Biochemist: What is the target, and what are we starting from? I have these chains.
Target sequence: MTKDSPRSDVDAQPPCHPRACAIQNCLVSNNYNEAKCQAAVRALYDCCDAFYERYGNDASTPSCPMASLLQLKMRQLNKQN
Starting antibody, heavy and light variable domains: VH: EVQLVESGGGLIQPGGSLRLSCAASGFTFSDYAMSWVRQAPGKGLEWVSVIYLGGVTSYADSVKGRFTISRDNSKNTLYLQMSSLRAEDTAVYYCARTRRGRLQYWGQGTMVTVSS VL: DIQMTQSPFTLSASVGDRVTITCRASQSIDLMLNWYQQKPGKAPKLLIYATDDLHSGVPSRFSGSESGTDFTLTISSLQPEDFATYYCQQSYSSPWTFGQGTKVEIK

Here is the predicted structure of the unmutated complex.
């Protein structure tokens, strides 16, 4: 993965914040059509996955769902596509 | 293919110390959390410890203060330093590649016997 | 700590039978429940993670489901190679805990 990959934003402050911002920007640009922003949502969840792999499931960041919920969210996203 | 090979088990007296090793290959070791899981003869599975990428560790209550998990990413090796060993620590010890508590791939185990 | 209670402890079935193993969590664990298979003298292997997702290489006759805190492993048509002990494990919170195991004996 490159320095610009979603996983590298685990070092941002707060962790994964650029990926959360990218979702909001996508939604604004697409008139809140969530279906058009699936790639941005996937990028956030990839970052959140890396965050929990690095710091453990008991860690937290405002940018990510709880570790227990992340798995469900990723499943739901994969079904939409 | 993912391979995990434990070593360092043996017979030890109570109060003794032992270090287990787990040699990993077939994946990028530094990208994964790693766990130890043990199984006493004829009994079920017990998670022992995990070490995450950032060095955060967690332990079962039964081993806290006596066992130390560590890793050397340059050698693709996971360790378990065991001290103050007790008879109830007698088990086969497995290492496992871990992702958010899922024990994805397991080694074949190494036997630790603690007996007077 | 989250207690995982498996039932039954031992189960005898014939090849071709539908087999169901239940695991109950002592509290909500969301969908963070994994299933493992262990054959005699071998290490466990992951079968199912996140309640119902099959791990790579696992035959489709294995499936998982849940209702609240009750989780179920189902083998739709038991095969001779499915003789093993099955464990559930929660990955919701540390310490991660296993059920006591269910030994499936083929008759």
């Amino acid at each position: 993965m490159t320095k610009d990959s979603p996983r590298s934003d685990v070092d941002a402050q707060p962790p994964c914040h650029p990926r959360a911002c990218a979702i909001q920007n996508c939604l604004v640009s697409n008139n809140y059509n969530e279906a058009k922003c699936q790639a941005a949502v996937r990028a956030l969840y990839d970052c959140c996955d890396a965050f929990y792999e690095r710091y453990g499931n008991d860690a937290s960041t405002p940018s990510c769902p709880m570790a227990s919920l992340l798995q469900l969210k990723m499943r739901q996203l994969n079904k939409q596509n | 293919e993912v391979q995990l090979v434990e070593s360092g088990g043996g017979l030890i007296q109570p109060g003794g110390s032992l270090r287990l090793s787990c040699a990993a290959s077939g994946f990028t070791f530094s990208d994964y959390a790693m766990s130890w899981v043990r199984q006493a003869p004829g009994k079920g599975l017990e998670w022992v410890s995990v070490i995450y990428l950032g060095g955060v560790t967690s332990y079962a209550d039964s081993v806290k203060g006596r066992f130390t998990i560590s890793r050397d990413n340059s050698k693709n090796t996971l360790y378990l330093q065991m001290s103050s060993l007790r008879a109830e620590d007698t088990a086969v010890y497995y290492c496992a590649r871990t992702r958010r508590g899922r024990l994805q791939y397991w080694g074949q185990g190494t036997m630790v016997t603690v007996s007077s | 700590d989250i207690q995982m209670t498996q039932s039954p402890f031992t189960l005898s079935a014939s090849v071709g039978d539908r087999v169901t193993i239940t695991c109950r969590a002592s509290q909500s664990i969301d969908l963070m429940l994994n299933w493992y298979q262990q054959k005699p003298g071998k290490a466990p292997k992951l079968l199912i993670y996140a309640t119902d997702d099959l791990h790579s290489g696992v035959p489709s006759r294995f499936s998982g489901s849940e209702s609240g805190t009750d989780f179920t492993l189902t083998i739709s048509s038991l095969q001779p190679e499915d003789f093993a002990t099955y464990y559930c494990q929660q990955s919701y919170s540390s310490p991660w805990t296993f059920g006591q195991g269910t030994k499936v004996e083929i008759k």

Structural biologist: It is Cx9C motif-containing protein 4, a mitochondrial protein from the fungus Ophiocordyceps australis, possibly shown as one domain only. All the structures and rankings we discuss are computed; none has been measured. Numbering is sequential along each chain shown.

Biochemist: Where does the antibody sit?

Structural biologist: Mostly on helices, with a loop around target Gly56, Asn57 and Asp58. The site mixes acidic Asp49 and Glu53 with basic Arg7, Arg54 and Arg75. In the starting model, heavy Arg99 and Arg100 form salt bridges with target Asp49, while light Asp52 pairs with target Arg75.

Biochemist: The first mutant combines heavy Y52F and G54H in CDR-H2, heavy G101S in CDR-H3 and light L31A in CDR-L1. Tyr52 rests on target Gly56, Gly54 shares a backbone hydrogen bond with target Arg54, Gly101 has no steady contact, and Leu31 covers target Leu72 and Arg75. What changes?

Structural biologist: Very little: it is an equivalent predicted binder, and the start remains the best design so far. Phe52 keeps Gly56, His54 lies against Arg54, and Ser101 gains a hydrogen bond to target Asn57. Ala31 only grazes Arg75, and heavy Arg100 loses its hydrogen bond to target Gln71. Gains and losses may simply offset each other.

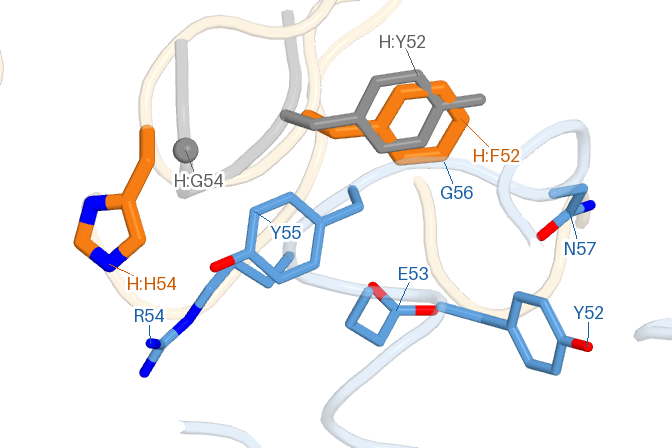
Heavy Y52F and G54H near target Glu53, Arg54, Tyr55 and Gly56, with the old side chains gray, the new ones orange and the target's residues blue. In every panel, a dashed line is a polar contact in that particular model; the discussion ignores those that don't recur across predictions.

Biochemist: Next, heavy R99K comes with light Y49F, D52Q and D53Y. Arg99 bridges to target Asp49 but also sits near like-charged Arg7. Light Asp52 bridges to target Arg75, Asp53 grazes that arginine, and framework Tyr49 has no steady contact. How does this mutant fare?

Structural biologist: It is a poorer predicted binder, so the start is kept. The model gives no dependable placement, so the new contacts can't be read. Losing the negative charge of light Asp52 opposite Arg75 is a plausible cost, but four swaps came together and none can be singled out.

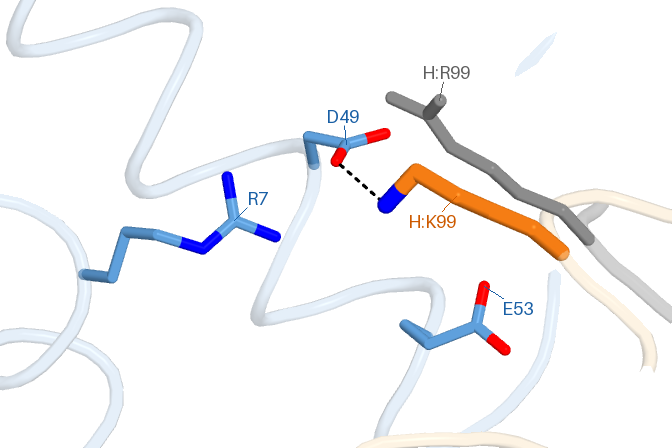
Heavy R99K beside target Arg7, Asp49 and Glu53.

Biochemist: Now two light-chain swaps: D30P in CDR-L1 and Y92F in CDR-L3. Asp30 hydrogen-bonds to target Ser68, and Tyr92 lies against the same serine. What does removing those polar groups do?

Structural biologist: This mutant is a better predicted binder and becomes the best design so far. Pro30 has only slight contact with Ser68, while Phe92 moves onto target Met66, a nonpolar pairing that may help. Elsewhere, heavy Tyr52 reaches target Tyr55 and light Asp53 gains a salt bridge with Arg75, but heavy Leu53 and Arg100 each lose a hydrogen bond. The two swaps aren't separated.

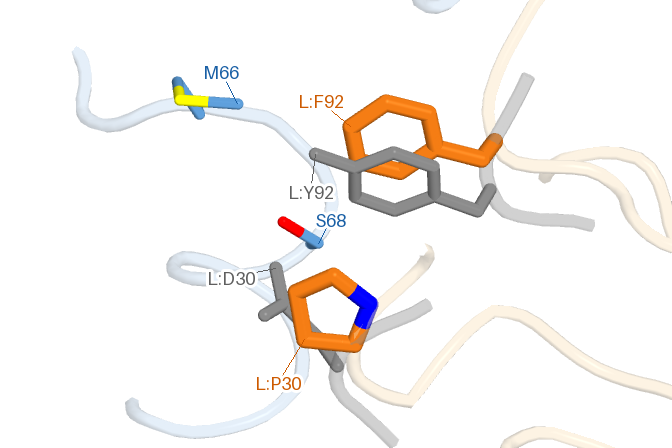
Light Y92F and D30P near target Met66 and Ser68.

Biochemist: On that design, heavy L53F and G54E change neighbors in CDR-H2. Leu53 rests on target Arg54, and Gly54 makes a backbone hydrogen bond to it. Does a larger, more charged loop work?

Structural biologist: No, it is a far poorer predicted binder, and the best design so far stands. Yet Phe53 still covers Arg54 and adds a backbone hydrogen bond, while Glu54 lies against Arg54 and Tyr55. These contacts don't explain so large a drop.

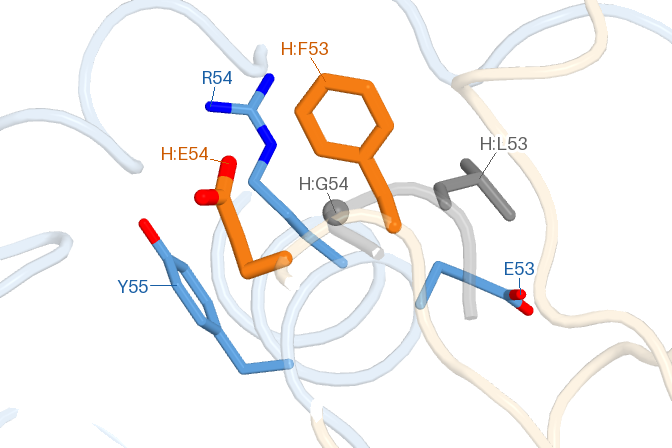
Heavy L53F and G54E near target Glu53, Arg54 and Tyr55.

Biochemist: Then four swaps: heavy Y52R, and light P30D, M32F and D53E. Tyr52 touches target Tyr55 and Gly56, Pro30 grazes Ser68, Met32 covers Ser68 and Gln71, and light Asp53 bridges to Arg75. P30D restores the original residue. Where does that leave us?

Structural biologist: With a better predicted binder, which becomes the best design so far. Arg52 hydrogen-bonds to the backbone of target Glu53 and lies along Arg54. Asp30 rests on Ser68, and Phe32 spreads over Asn57, Ala67 and Ser68. Light Glu53 keeps the Arg75 salt bridge and adds a hydrogen bond to Gln71; its extra length, with the charge retained, probably suits that spot. Still, the gain belongs to the set.

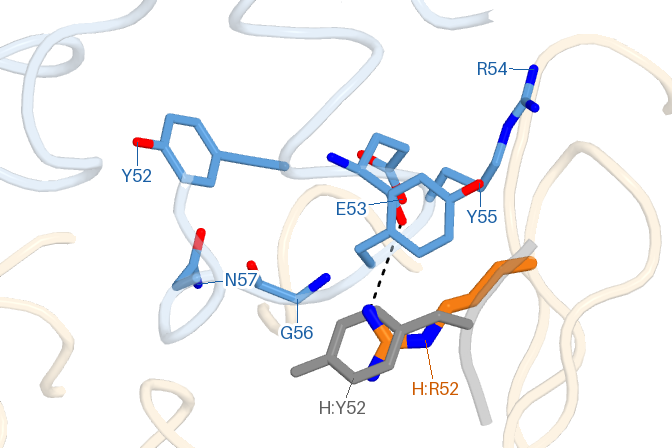
Heavy Y52R near target Glu53, Arg54, Tyr55 and Gly56.

Biochemist: From there, heavy R99K returns with light L31A, F32Y and Y49W. Arg99 now bridges to target Asp49 and Glu53, Leu31 covers Ser68 and Leu72, Phe32 sits on Asn57, Ala67 and Ser68, and Tyr49 grazes Gln71. Is the richer polar chemistry useful?

Structural biologist: The mutant is a far poorer predicted binder, so it isn't carried forward. Lys99 keeps Asp49 but loses Glu53, and Ala31 loses steady contact, probably because it is so short. Tyr32 holds its old contacts and adds hydrogen bonds to the backbone of Ala67 and Ser68, while Trp49 covers Gln71. Those additions don't rescue the set.

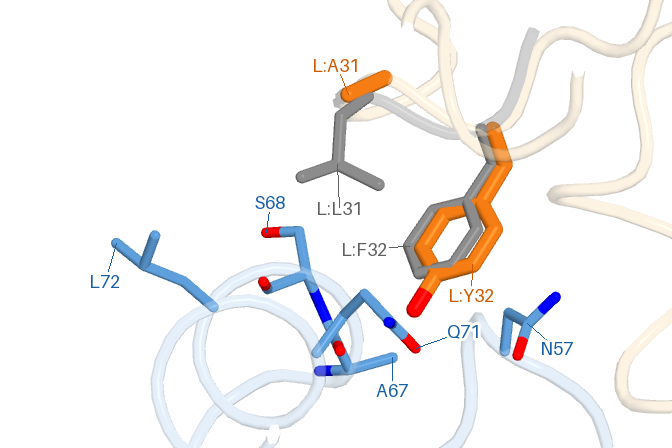
Light F32Y and L31A near target Asn57, Ala67, Ser68, Gln71 and Leu72.

Biochemist: What about heavy V56K in CDR-H2 with light E53N in CDR-L2? Val56 rests on target Arg54; light Glu53 bridges to Arg75 and hydrogen-bonds to Gln71.

Structural biologist: That pair makes a far poorer predicted binder, and the best design so far is unchanged. Lys56 merely grazes Tyr55, and Asn53 drifts to slight contact with target Asn78. Asn has no charge to offer Arg75, a likely loss, although light Glu66 picks up a salt bridge there. Heavy Arg99 also loses its link to target Glu53.

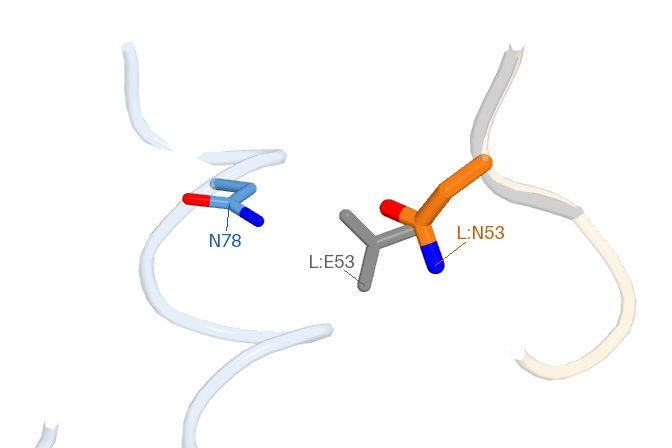
Light E53N near target Asn78, with the old binder laid onto the new pose.

Biochemist: Heavy T98Y in CDR-H3 and light S91L in CDR-L3 come next. Thr98 grazes target Glu53, while Ser91 uses its backbone to hydrogen-bond to Asn57. Do bigger side chains matter here?

Structural biologist: Not overall: this is an equivalent predicted binder, and it isn't adopted. Tyr98 gains a hydrogen bond to Asn57, and Leu91 keeps the backbone one, which needn't depend on the side chain. Against that, heavy Arg99 loses its Asp49 salt bridge, and heavy Leu53 and Val56 lose their packing.

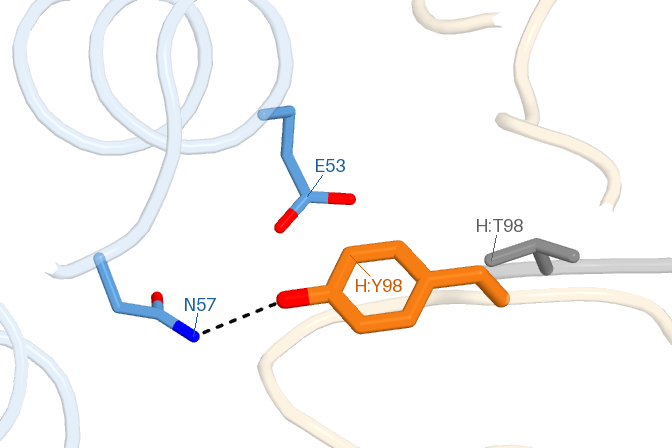
Heavy T98Y near target Glu53 and Asn57.

Biochemist: The next mutant has heavy V56W and R100S, and light F32Y and F92L. Val56 lies on Arg54. Heavy Arg100 bridges to Asp49, touches Tyr52 and Glu53, and hydrogen-bonds to Asn57. Phe32 covers Asn57, Ala67 and Ser68; Phe92 rests on Asn57 and Asp58, with a backbone hydrogen bond to Asp58. Can the interface absorb that?

Structural biologist: Apparently not; it is a far poorer predicted binder, and the previous best is kept. No trustworthy arrangement emerges to show the new contacts. Serine cannot replace the charge Arg100 presents to Asp49, which likely hurts, but the other three swaps may contribute.

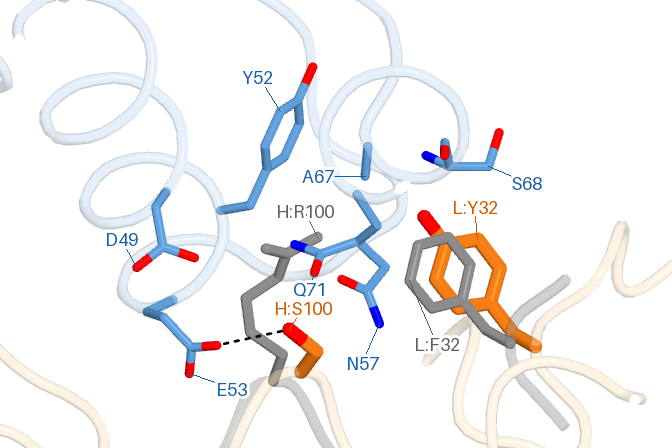
Heavy R100S and light F32Y near target Asp49, Glu53, Asn57, Ala67 and Ser68.

Biochemist: Consider heavy R52Y and R102Y with light E53N and F92Y. Arg52 holds the backbone of target Glu53 and lies on Arg54; Arg102 grazes Gln71. Light Glu53 bridges to Arg75, and Phe92 covers Asn57 and Asp58. Two of these swaps restore starting residues.

Structural biologist: Heavy Tyr52 and light Tyr92 are indeed the originals, but the mutant is a far poorer predicted binder and is set aside. Its placement is too uncertain to interpret. Light E53N again removes the charge facing Arg75, a probable contributor, though the result can't be pinned on it.

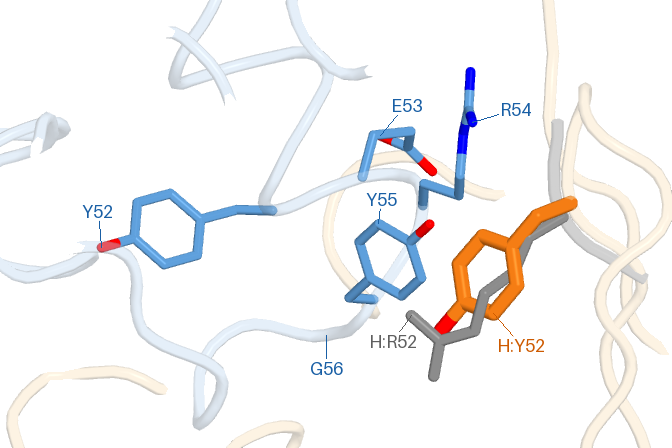
Heavy R52Y near target Glu53, Arg54, Tyr55 and Gly56, with the mutant laid onto the earlier design's pose.

Biochemist: Now heavy R52Q joins light L31N, D52G and S91E. Arg52 contacts target Glu53 and Arg54, Leu31 covers Ser68 and Leu72, light Asp52 bridges to Arg75, and Ser91 makes its backbone bond to Asn57. Which contacts survive?

Structural biologist: Only the last survives intact, and the mutant is a far poorer predicted binder, leaving the best design so far in place. Gln52 grazes Glu53, Asn31 grazes Ser68 and Gln71, and Gly52 has no steady contact. Glycine lacks the charge that paired with Arg75, a plausible part of the loss. Heavy Arg102 gains a hydrogen bond to Gln71, but heavy Leu53 and Val56 lose their packing.

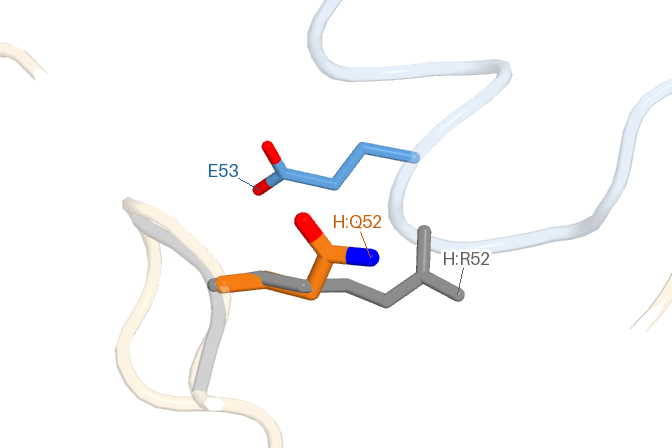
Heavy R52Q near target Glu53, with the old binder laid onto the new pose.

Biochemist: Heavy L53F is back, this time with light S91L. Leu53 rests on target Glu53, and Ser91 still has its backbone bond to Asn57. Does Phe do better on this background?

Structural biologist: It doesn't: the pair is a far poorer predicted binder, so nothing carries forward. Phe53 lies against Arg7 and Arg54, and Leu91 keeps the backbone bond. Heavy Arg99 and Arg100 both lose contact with target Glu53. S91L was neutral alongside T98Y, so suspicion leans toward L53F, but the contacts don't say why Phe would fail.

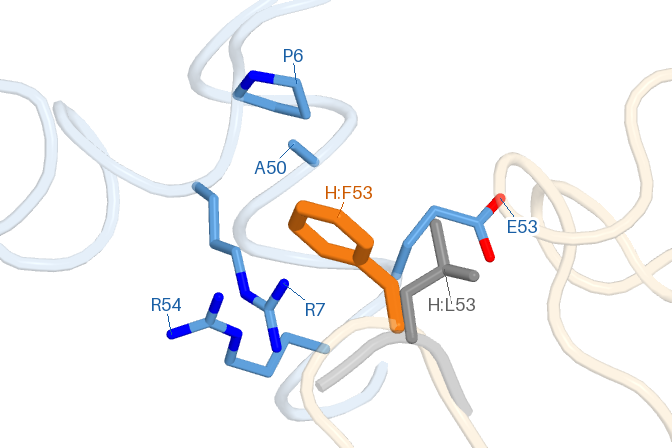
Heavy L53F near target Arg7, Ala50, Glu53 and Arg54.

Biochemist: A smaller pair: heavy A33T in CDR-H1 and light S93G in CDR-L3. Ala33 grazes target Glu53; Ser93 hydrogen-bonds to Asp58. What is the balance?

Structural biologist: Even. It is an equivalent predicted binder, and the best design so far stays. Thr33 gains a hydrogen bond to Glu53, while Gly93, with no side chain to hold Asp58, only grazes it. One polar contact may compensate for the other, though heavy Leu53 and Val56 also lose packing.

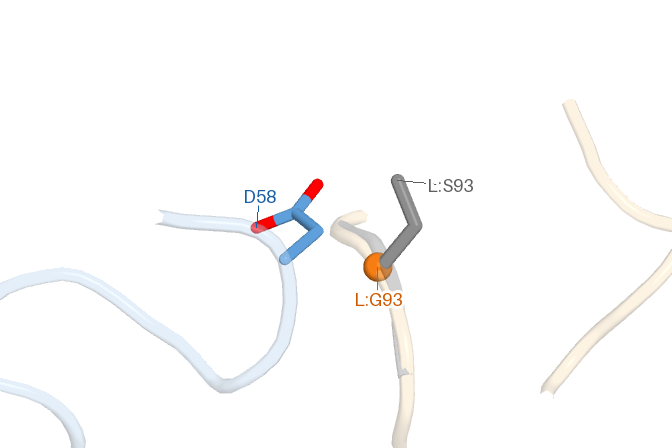
Light S93G beside target Asp58.

Biochemist: Light F32V and Y49V both bring in valine. Phe32 covers Asn57, Ala67 and Ser68, and Tyr49 grazes Gln71. Is a small nonpolar residue enough?

Structural biologist: Not in this pair, which is a far poorer predicted binder and isn't kept. The model offers no reliable position to inspect. Valine is smaller than phenylalanine and not aromatic, so lost coverage at position 32 is a reasonable suspect, with Y49V unresolved.

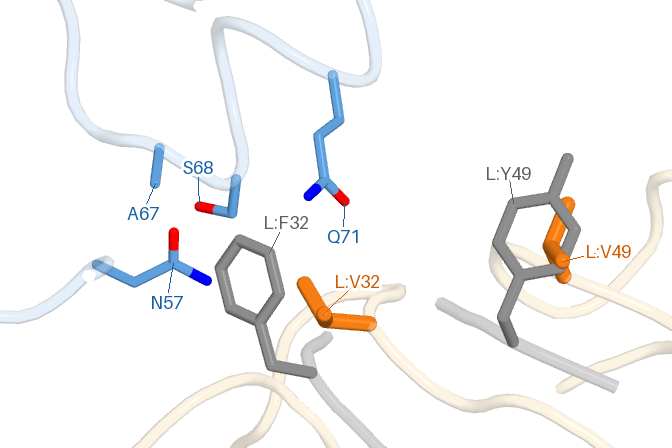
Light F32V and Y49V near target Asn57, Ala67, Ser68 and Gln71.

Biochemist: Next are heavy D31S in CDR-H1 and L53W in CDR-H2. Asp31 has no steady contact, and Leu53 rests only on target Glu53. What does tryptophan find?

Structural biologist: A wide patch: Trp53 covers Arg7, Val10, Ala50, Glu53 and Arg54, and hydrogen-bonds to the backbone of Ala50. The mutant is a better predicted binder and becomes the best design so far. Ser31 adds a backbone hydrogen bond to Arg7, while heavy Arg52 loses its bond to the Glu53 backbone. Trp's large aromatic surface probably helps, but D31S shares the credit.

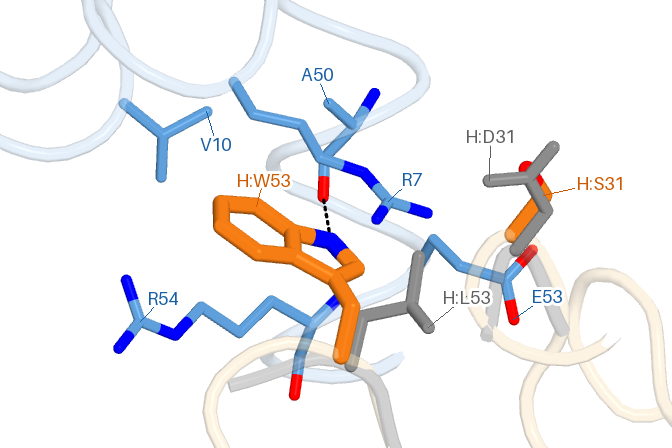
Heavy L53W and D31S near target Arg7, Val10, Ala50, Glu53 and Arg54.

Biochemist: On that background come heavy R52L and R100V with light F32Y and S91N. Arg52 lies on Arg54; Arg100 bridges to Asp49 and hydrogen-bonds to Asn57 and the Ala67 backbone. Phe32 covers Asn57, Ala67 and Ser68, and Ser91 has its backbone bond to Asn57. Can the new tryptophan carry the load?

Structural biologist: It can't here; this is a far poorer predicted binder, and the best design so far holds. No confident arrangement remains to compare. Valine cannot form Arg100's salt bridge with Asp49, a likely cost, but the four effects are inseparable.

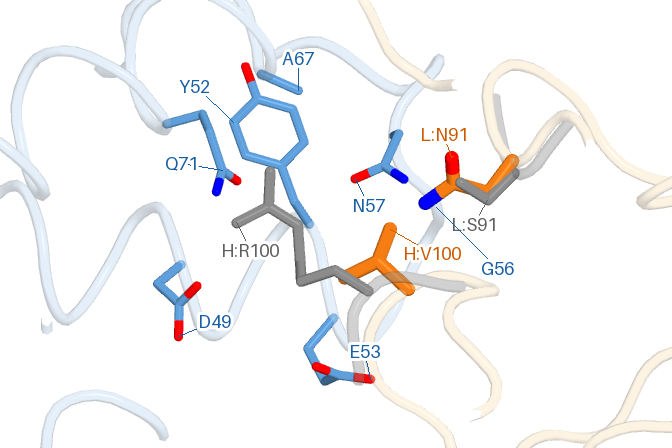
Heavy R100V and light S91N near target Asp49, Glu53, Asn57 and Ala67, with the mutant laid onto the earlier design's pose.

Biochemist: Then heavy W53R and light F32D replace two aromatics with charges. Trp53 covers the patch from Arg7 to Arg54, and Phe32 sits on Asn57, Ala67 and Ser68. Do charges suit either place?

Structural biologist: Nothing suggests so: the mutant is a far poorer predicted binder and is dropped. Its contacts can't be assigned with confidence. Arg53 would bring positive charge toward Arg7 and Arg54, a plausible clash of like charges, though F32D may matter as much.

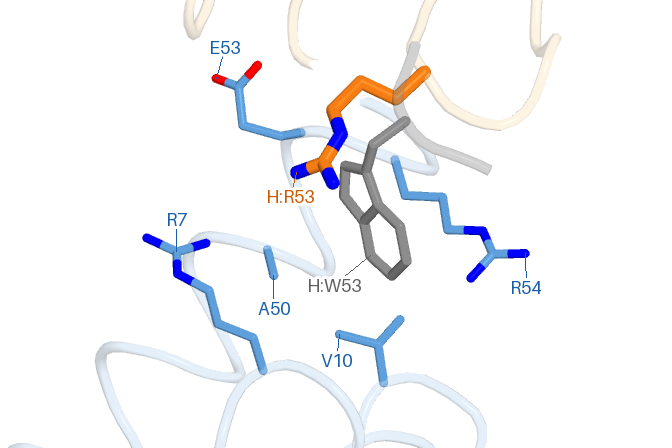
Heavy W53R near target Arg7, Val10, Ala50, Glu53 and Arg54.

Biochemist: Finally, heavy W53Q and R100N put neutral polar groups in place of Trp53's broad packing and Arg100's bridge to Asp49. Are hydrogen bonds enough?

Structural biologist: They aren't in this case; it is a far poorer predicted binder, and the best design so far is unchanged. Gln53 touches only target Glu53. Asn100 still hydrogen-bonds to Asp49 and Glu53 but has no charge for a salt bridge and loses Asn57 and Ala67. The smaller, uncharged replacements probably leave too little behind, though their shares are unknown.

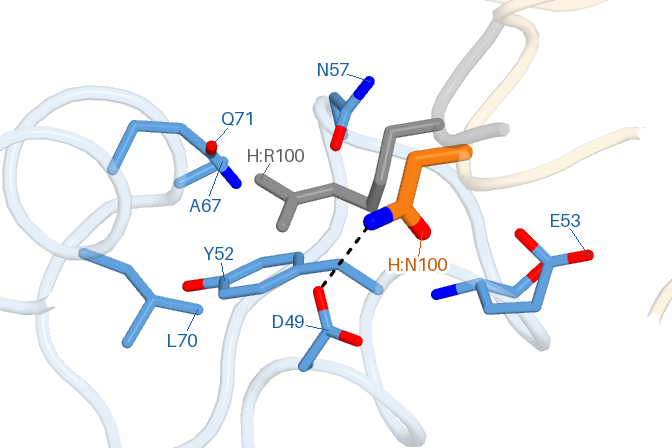
Heavy R100N near target Asp49, Glu53, Asn57 and Ala67.

Biochemist: So which design finishes on top?

Structural biologist: The one carrying heavy D31S, Y52R and L53W with light M32F, D53E and Y92F. It is a far better predicted binder than the start, with a confidently modelled interface.
Final antibody, heavy and light variable domains: VH: EVQLVESGGGLIQPGGSLRLSCAASGFTFSSYAMSWVRQAPGKGLEWVSVIRWGGVTSYADSVKGRFTISRDNSKNTLYLQMSSLRAEDTAVYYCARTRRGRLQYWGQGTMVTVSS VL: DIQMTQSPFTLSASVGDRVTITCRASQSIDLFLNWYQQKPGKAPKLLIYATDELHSGVPSRFSGSESGTDFTLTISSLQPEDFATYYCQQSFSSPWTFGQGTKVEIK

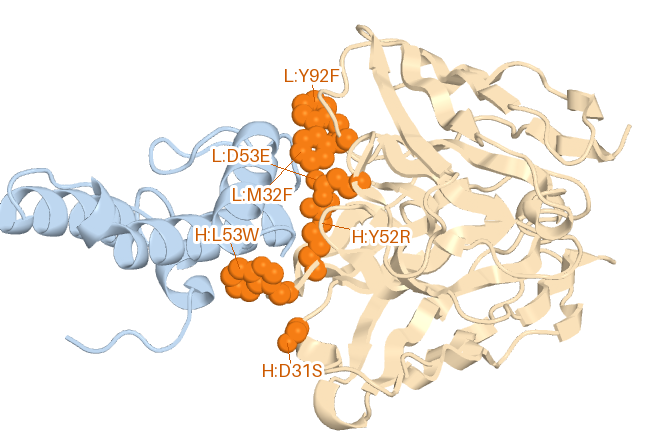
The whole final complex, with the target pale blue, the binder pale orange and the side chains that differ from the start shown as orange spheres.

Biochemist: What does this target want from a binder?

Structural biologist: The predictions favor a large aromatic at heavy 53, specifically Trp: it spans Arg7 to Arg54, while mutants with Phe, Arg or Gln there all fall far behind. They favor Arg at heavy 100, facing Asp49; Ser, Val and Asn each appear in far poorer mutants. Arg at heavy 99 also looks preferable to Lys, and Arg at heavy 52 belongs to the winning set, though its own share is unclear.

Biochemist: And on the light chain?

Structural biologist: Phe at position 32, over Asn57, Ala67 and Ser68; Tyr, Val and Asp there all accompany large losses. An acidic residue at position 53, with Glu in the best design, answers Arg75, while Asn and Tyr come with losses. Phe at 92 is favored over Leu or a return to Tyr. Light 91 works through its backbone, so Leu can be tolerated, but Glu and Asn appear only in failing sets.

Biochemist: What should a designer avoid?

Structural biologist: The predictions argue against stripping charge opposite Asp49 or Arg75, and against shrinking or charging the aromatic contacts at heavy 53 and light 32. Extra hydrogen bonds don't reliably compensate. Nearly every lesson comes from combined swaps, so each is a lead to test singly, not a proven rule.